Side-chain requirements of a minibinder against a Treponema YhcH/YjgK/YiaL family protein

A surface that mixes strands with polar loops poses an awkward chemical problem. Its charged and hydroxyl groups are already well served by water, and a binder must replace the water it displaces while fitting the nonpolar atoms between them. The YhcH/YjgK/YiaL family protein from Treponema presented such a surface to a 74-residue minibinder. All structures and binding effects described here were computed, and none was measured.

Target sequence: MIIDTIENIEKYAAAFPQLKTVAAVLRSGKAETAMTGSYTTDDASVRYSVSEYQTRTKGTKGYETHRHAADVQFIVSGEEIIDVCENTGMKAQSEYDAESDIQFFDGELATTYIAKPGKFIVLFPGEGHEPCISAKNPETVRKIVFKLAM

Starting binder sequence: MRVIRAKNAEEAAEELARVLREIFPGEKVSVKAMPLARGDVYFLIRLGDFAIPFDPDENKTQNFGGVPVKIEFE

Predicted structure:
């Protein structure tokens, strides 16, 4: 897991070269102004989605994981909480769905990340997270999620 | 706004997929209701190569391609 300001994202590109593509897309302004939907980039291993939704109270559905991608998440407008669970002691709550690359787990809360404009989070494969949680009150969030194939 | 009225999760998933194909013509769209161990259900939306979770329990509006969409169970 990496949490930093957008200005620092390219400091991680030596270890994760796909973050150069992420930074280039963000600098272009394409993703911030795009309609909600899914998009490709010049790098076949890097894709992104733009979504808009209302945040909700933390649920009981547990933590989602991905096996074949890292998430890089950016808030365009609004604010949400993303809870990240401990990497050990996770208990499967669903089967793995290969088509969506998702499995849900129960786990112990490790980190509460307050996601807002100007910040980013990287969630590596196997890192359980619960996004879209209201920080204060339900509010509309516009979010960009990059999927870095790994 | 598109409002999906359905009597169960399977019907809602089928209708949501139909609505999303109208909004995103030419994209590969699928919607799957995923059962959770606690007996809850979660929708997994595949839009192109992305999976987008949708939680029907909140009855929340979510925007797809500029179109607000929500699910209401009868």
């Amino acid at each position: 897991m990496i949490i930093d300001t957008i200005e620092n994202i390219e400091k991680y590109a030596a270890a994760f070269p796909q973050l150069k593509t992420v930074a280039a897309v963000l600098r272009s302004g394409k993703a911030e102004t795009a309609m909600t939907g899914s998009y490709t980039t010049d790098d076949a291993s890097v894709r992104y989605s733009v979504s808009e939704y209302q945040t909700r109270t933390k649920g009981t559905k547990g933590y989602e994981t991905h096996r074949h991608a890292a998430d890089v998440q950016f808030i365009v407008s609004g604010e949400e909480i993303i809870d990240v669970c401990e990497n050990t002691g996770m208990k499967a709550q669903s089967e793995y769905d290969a088509e969506s690359d998702i499995q849900f787990f129960d786990g112990e809360l490790a980190t509460t990340y307050i996601a807002k404009p100007g910040k980013f989070i990287v969630l590596f494969p196997g890192e359980g997270h619960e996004p879209c949680i209201s920080a204060k009150n339900p509010e509309t969030v516009r979010k960009i999620v990059f999927k870095l194939a790994m | 706004m598109r409002v999906i009225r359905a009597k169960n999760a399977e019907e809602a998933a089928e209708e949501l997929a139909r609505v999303l194909r109208e909004i995103f013509p030419g994209e590969k769209v699928s919607v799957k209701a995923m059962p959770l161990a606690r007996g809850d259900v979660y929708f997994l939306i595949r839009l192109g190569d992305f999976a987008i979770p949708f939680d029907p329990d909140e009855n929340k509006t979510q925007n797809f391609g500029g179109v607000p969409v929500k699910i209401e169970f009868e």

Each round altered the binder's working design, meaning the best so far. This was initially the starting sequence, which had no reliable placement on the target.

In round 1, the F50E/G65L change was predicted to decrease the binder's affinity. It put a charge in place of a strand aromatic and enlarged a loop glycine. Neither version docked convincingly, so contacts offered no explanation.

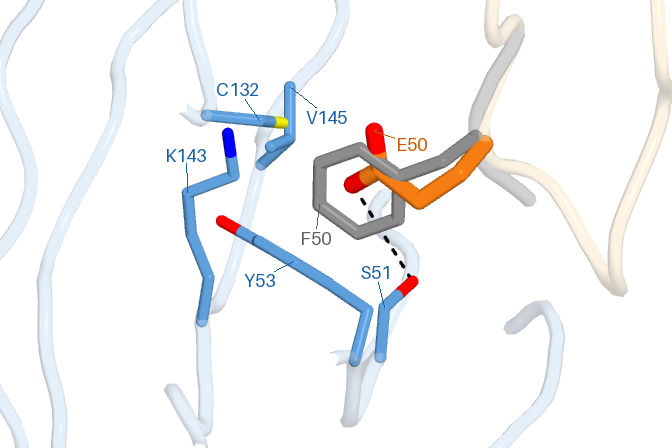
F50E near target Ser51, Tyr53 and Val145, with the old binder laid onto the new pose; close-ups show the old side chain gray, the new orange and target residues blue. These views use one predicted model apiece and draw its polar contacts as dashes; the discussion ignores those that don't recur across predictions.

Round 2 tested F50E alone, and modelling placed it below the working design. The pose remained uncertain, but the glutamate was evidently unfavorable even without the loop change.

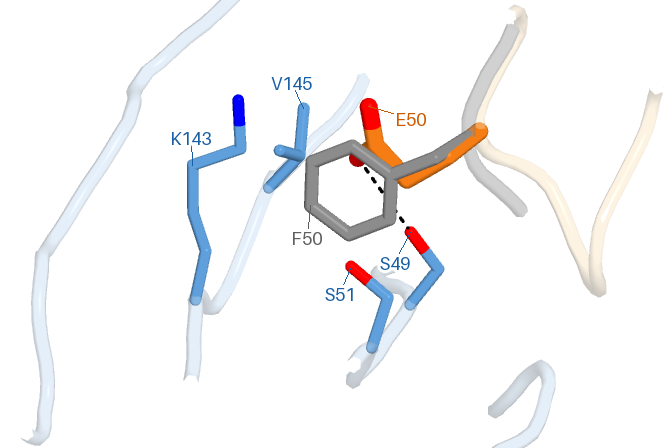
F50E near target Ser49, Ser51 and Val145, with the old binder laid onto the new pose.

When M34I/E58I/T61E was introduced in round 3, binding was expected to weaken. A strand methionine became branched, a loop lost an acid and another strand gained one. Without a dependable pose, their effects could not be separated.

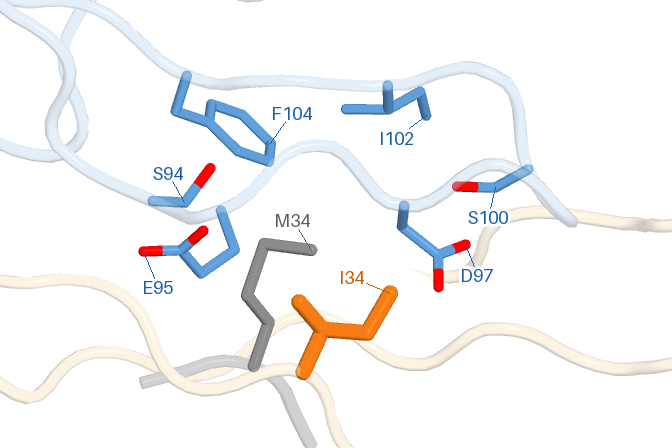
M34I near target Ser94, Asp97 and Phe104.

The K32H/G66T variant of round 4 was predicted to associate less readily than the working design. It shortened a basic strand residue and restricted a flexible loop position, with no trustworthy contacts to show which mattered.

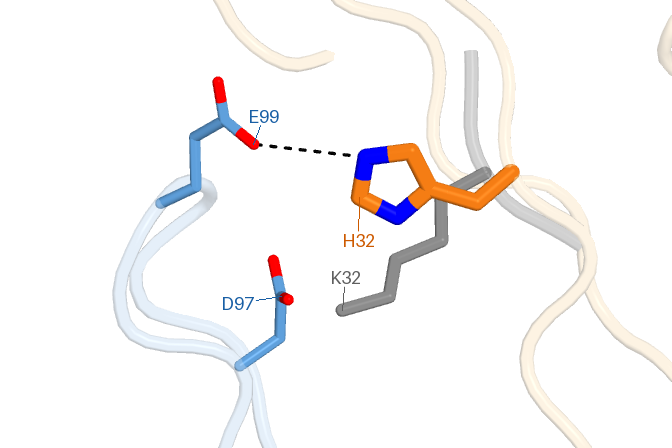
K32H near target Asp97 and Glu99.

In round 5, A37N/A51M left the predicted affinity about the same. Enlarging these alanines, in a loop and a strand respectively, did not settle the pose, and neither change was kept.

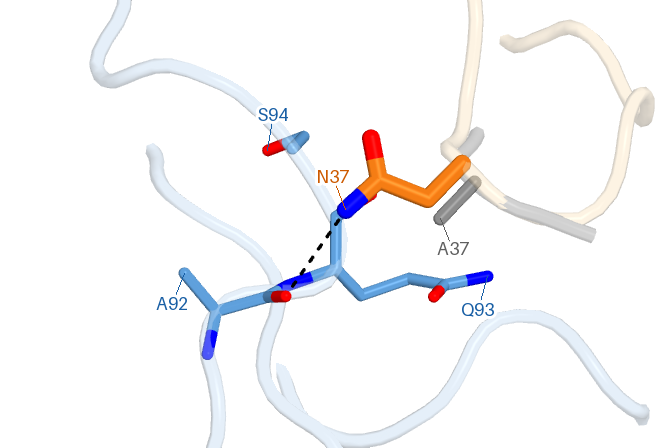
A37N near target Ala92, Gln93 and Ser94.

Modelling of L36K in round 6 put it below the working design. Charging a hydrophobic strand position may have been costly, although the placement was too uncertain to tell.

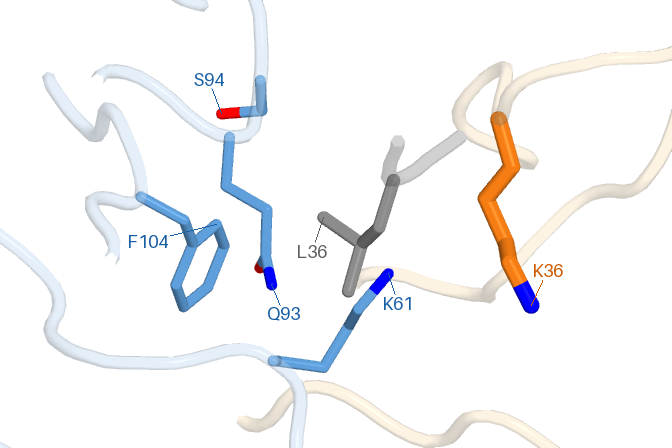
L36K near target Lys61, Gln93 and Phe104.

With K60R in round 7, binding was expected to improve greatly, and this became the working design. A credible pose emerged, in which the binder's loop residue Arg60 lay against target Gln54 and Arg56 and hydrogen-bonded to the Gln54 backbone. Arginine's flat guanidinium group offers more contact surface and more hydrogen-bond donors than lysine's amine, which may have outweighed the nearby positive charge of Arg56.

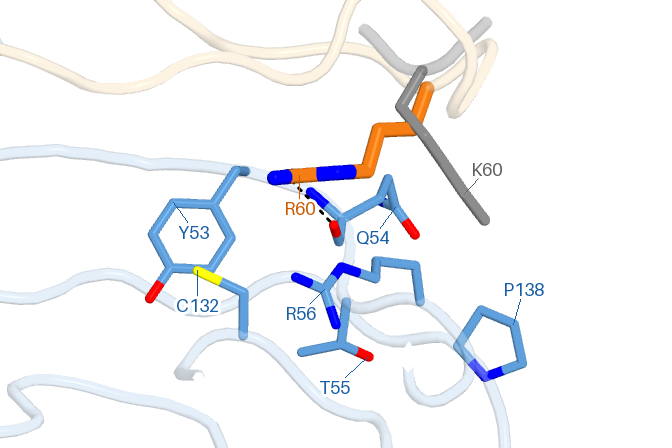
K60R near target Tyr53, Gln54 and Arg56.

The A37R/F50E variant of round 8 was predicted to associate far less readily. Binder Arg37 gained a salt bridge to target Glu95. However, binder Phe50 had rested against target Ser38, Arg47, Tyr48, Ser49 and Lys147, whereas glutamate made no lasting contact. The binder's Val41 and Asp57 also lost their interactions with target Lys61. Removal of the ring was the likelier cause, in keeping with round 2.

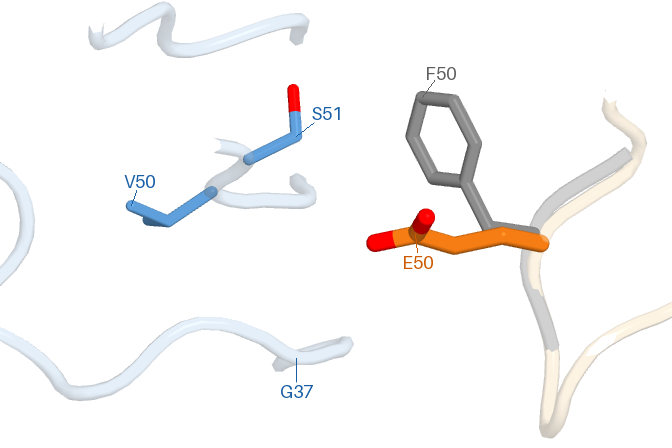
F50E near target Gly37, Val50 and Ser51, with the old binder laid onto the new pose.

In round 9, A37R alone did not appreciably alter the predicted affinity and was not retained. Arginine preserved the alanine's backbone hydrogen bonds to target Gln93 and reached Ala92, but formed no salt bridge. Its neutrality pointed to F50E as the source of the preceding loss.

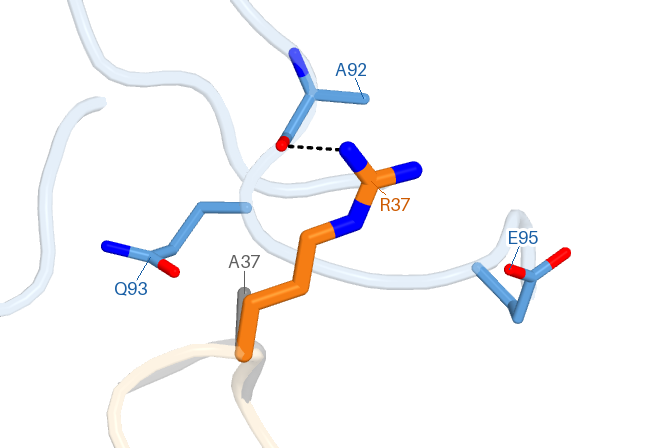
A37R near target Ala92, Gln93 and Glu95.

Modelling of A37R/R46K in round 10 placed it above the working design, and both changes were carried forward. Binder Arg37 now paired with target Glu95, and binder Phe50 extended to target Val145. The strand residue Lys46 kept arginine's hydrogen bond to the backbone of target Glu99 but no longer lay against that residue. Since A37R alone was neutral, the gain apparently required R46K, perhaps through a small adjustment of the interface.

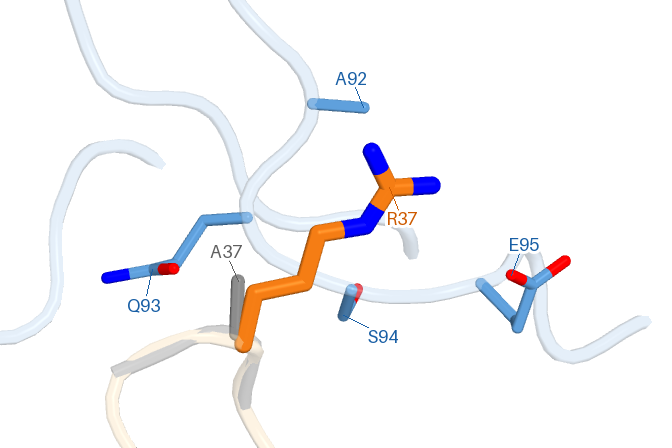
A37R near target Ala92, Gln93, Ser94 and Glu95.

When L36Y/L44V/F64V was introduced in round 11, binding was expected to weaken sharply, and the pose became unreliable. Binder Leu36 had fitted against target Lys61, Gln93 and Phe104, and binder Leu44 against Asp97, Ser100, Ile102 and Phe104. Binder Phe64 had only grazed target Thr36. Enlarging one leucine and shortening the other plausibly spoiled the fit around Phe104, though no change was isolated.

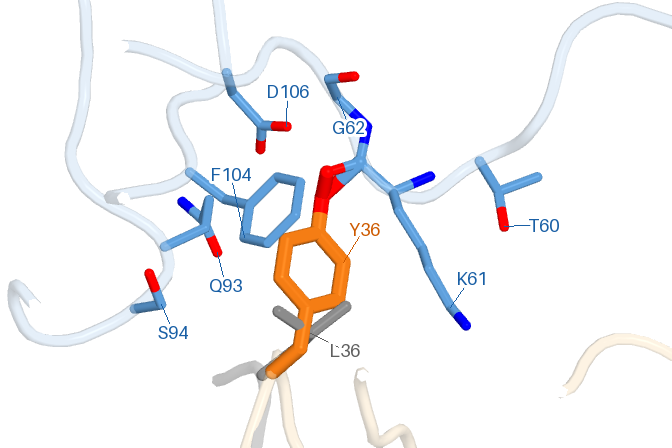
L36Y near target Lys61, Gln93 and Phe104.

The E27Y/R37Q/L44M variant of round 12 was predicted to associate far less readily, with no dependable pose. The binder's Glu27 had been marginal to the interface, near target Ser38. Glutamine at 37 could not form the salt bridge to target Glu95, and methionine replaced the branched Leu44 with a more flexible chain. Either could have contributed.

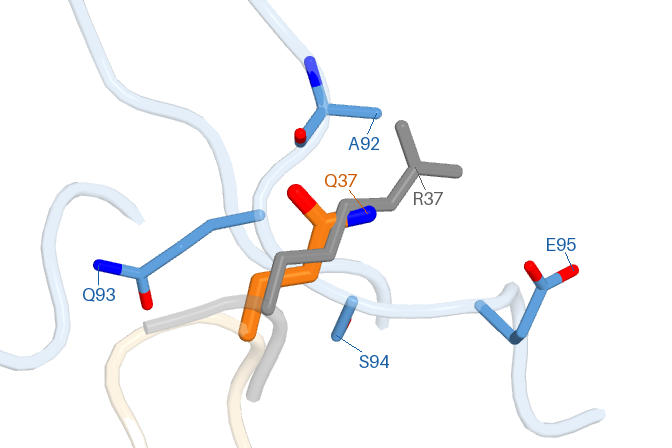
R37Q near target Ala92, Gln93 and Glu95.

In round 13, R38I/V41A greatly decreased the predicted affinity and left the placement uncertain. The binder's loop residue Arg38 had formed a salt bridge with target Asp106 and a hydrogen bond to the Thr60 backbone, neither possible for an isoleucine side chain. Binder Val41 had bonded to target Lys61 through its backbone, so alanine might have acted indirectly, by supporting the strand less well.

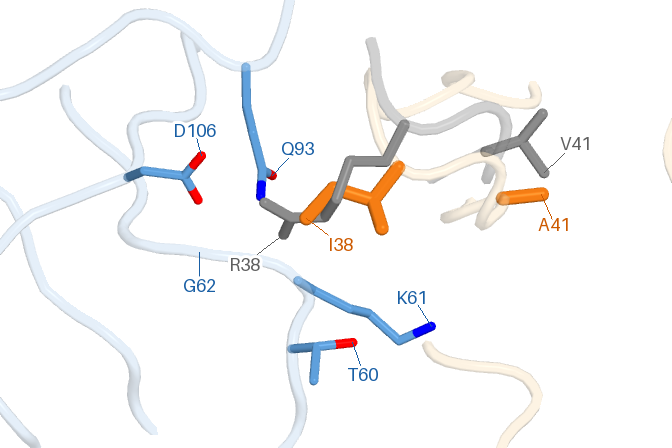
R38I/V41A near target Thr60, Lys61 and Asp106.

Modelling of R37Y/Y42H/Q62R in round 14 placed it above the working design, which it replaced. Binder Tyr37 gave up the salt bridge but lay along the target loop from Ala92 to Glu95, hydrogen-bonding to Glu95 and to the backbones of Ser94 and Glu95. On the binder's strands, His42 still touched target Lys61 and Phe104, and Arg62 still touched Tyr53. The new contacts suggested that tyrosine's ring and hydroxyl suited this loop, although its contribution was not tested separately.

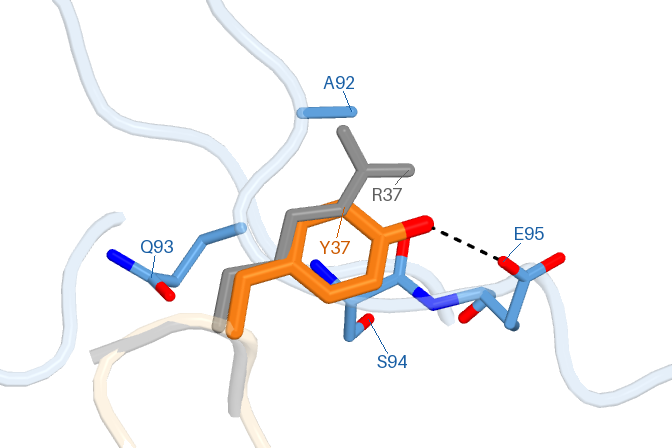
R37Y near target Ala92, Gln93, Ser94 and Glu95.

With P53V/D55N/R62L in round 15, binding was expected to weaken markedly. Binder Val53 retained proline's contact with target Phe104 but lost Ile102, neutral Asn55 forfeited the salt bridge to target Lys61, and Leu62 stayed against target Tyr53. Binder Leu36 and Tyr37 also lost contacts. New hydrogen bonds to target Glu52, Thr60 and Lys61 apparently did not compensate.

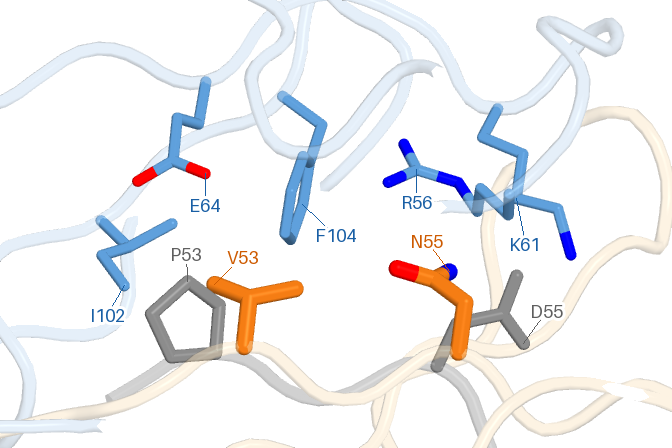
P53V/D55N near target Lys61, Ile102 and Phe104.

The H42V variant of round 16 was predicted to associate about as readily as the working design, and was not adopted. Valine met target Lys61 and Phe104, as histidine and tyrosine had, suggesting that no ring was needed here. Losses at binder Leu36 and Tyr37 may have been offset by a hydrogen bond from binder Arg62 to target Ser51 and closer contact between binder Lys46 and target Glu99.

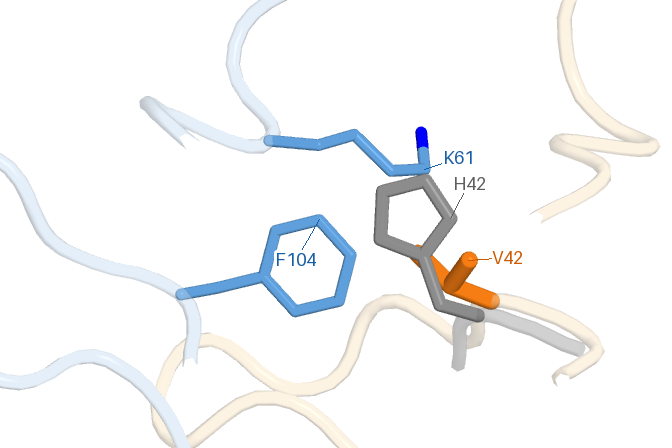
H42V near target Lys61 and Phe104.

In round 17, L36I greatly decreased the predicted affinity. Isoleucine still touched target Gln93 and Phe104 but no longer reached Lys61, and the neighboring binder residues Tyr37 and Arg38 lost hydrogen bonding between their backbones and Gln93. Because these isomers differ only in branching, shape seemed to matter beyond hydrophobicity, consistent with the poorer lysine and tyrosine variants at this position.

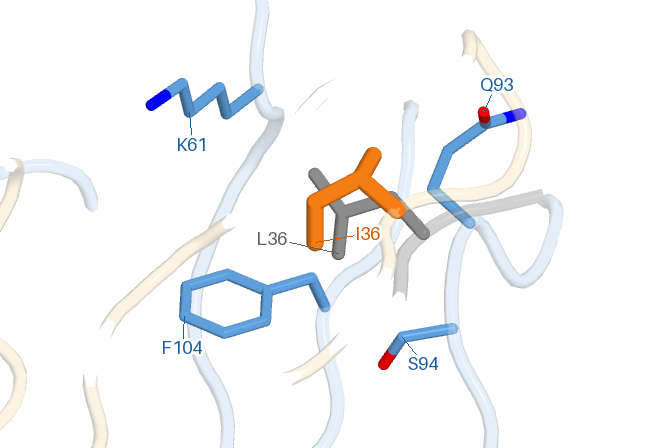
L36I near target Lys61, Gln93 and Phe104.

The best design overall was that of round 14, carrying A37Y/Y42H/R46K/K60R/Q62R relative to the start. It had a confidently modelled interface and was predicted to bind far better than the starting sequence.

Final binder sequence: MRVIRAKNAEEAAEELARVLREIFPGEKVSVKAMPLYRGDVHFLIKLGDFAIPFDPDENRTRNFGGVPVKIEFE

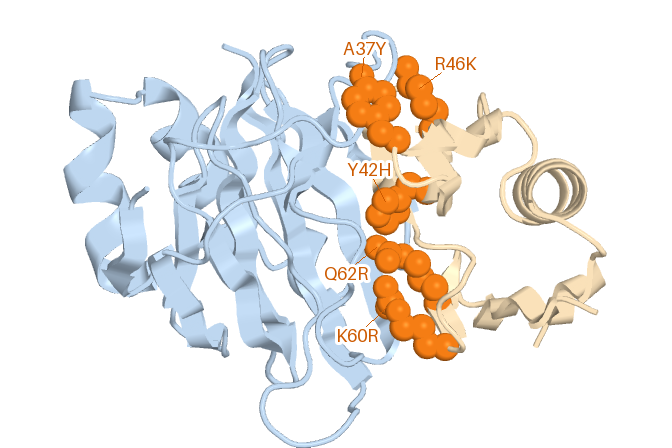
The final complex, with the target pale blue, the binder pale orange and side chains that differ from the start as orange spheres.

The predictions favored a binder with closely fitted nonpolar side chains on its strands. Leucine at 36 and phenylalanine at 50 had the clearest support, the former against target Lys61 and Phe104, the latter spanning Ser38, Arg47 to Ser49, Val145 and Lys147. Binder Leu44 and Pro53 covered target Ile102 and Phe104, although they were only changed alongside other residues. Position 42 was more permissive, accepting histidine or valine.

In the binder's loops, the predictions favored arginine at 60, beside the backbone of target Gln54. Less directly, they supported tyrosine at 37 along target Ala92 to Glu95, arginine at 38 opposite Asp106 and aspartate at 55 opposite Lys61. Lysine at strand position 46 was preferred in the presence of Arg37. They argued against an acid at 50, against charge or altered branching at 36, and against combinations that trimmed the packing around target Phe104 or removed the partners of target Lys61 and Asp106.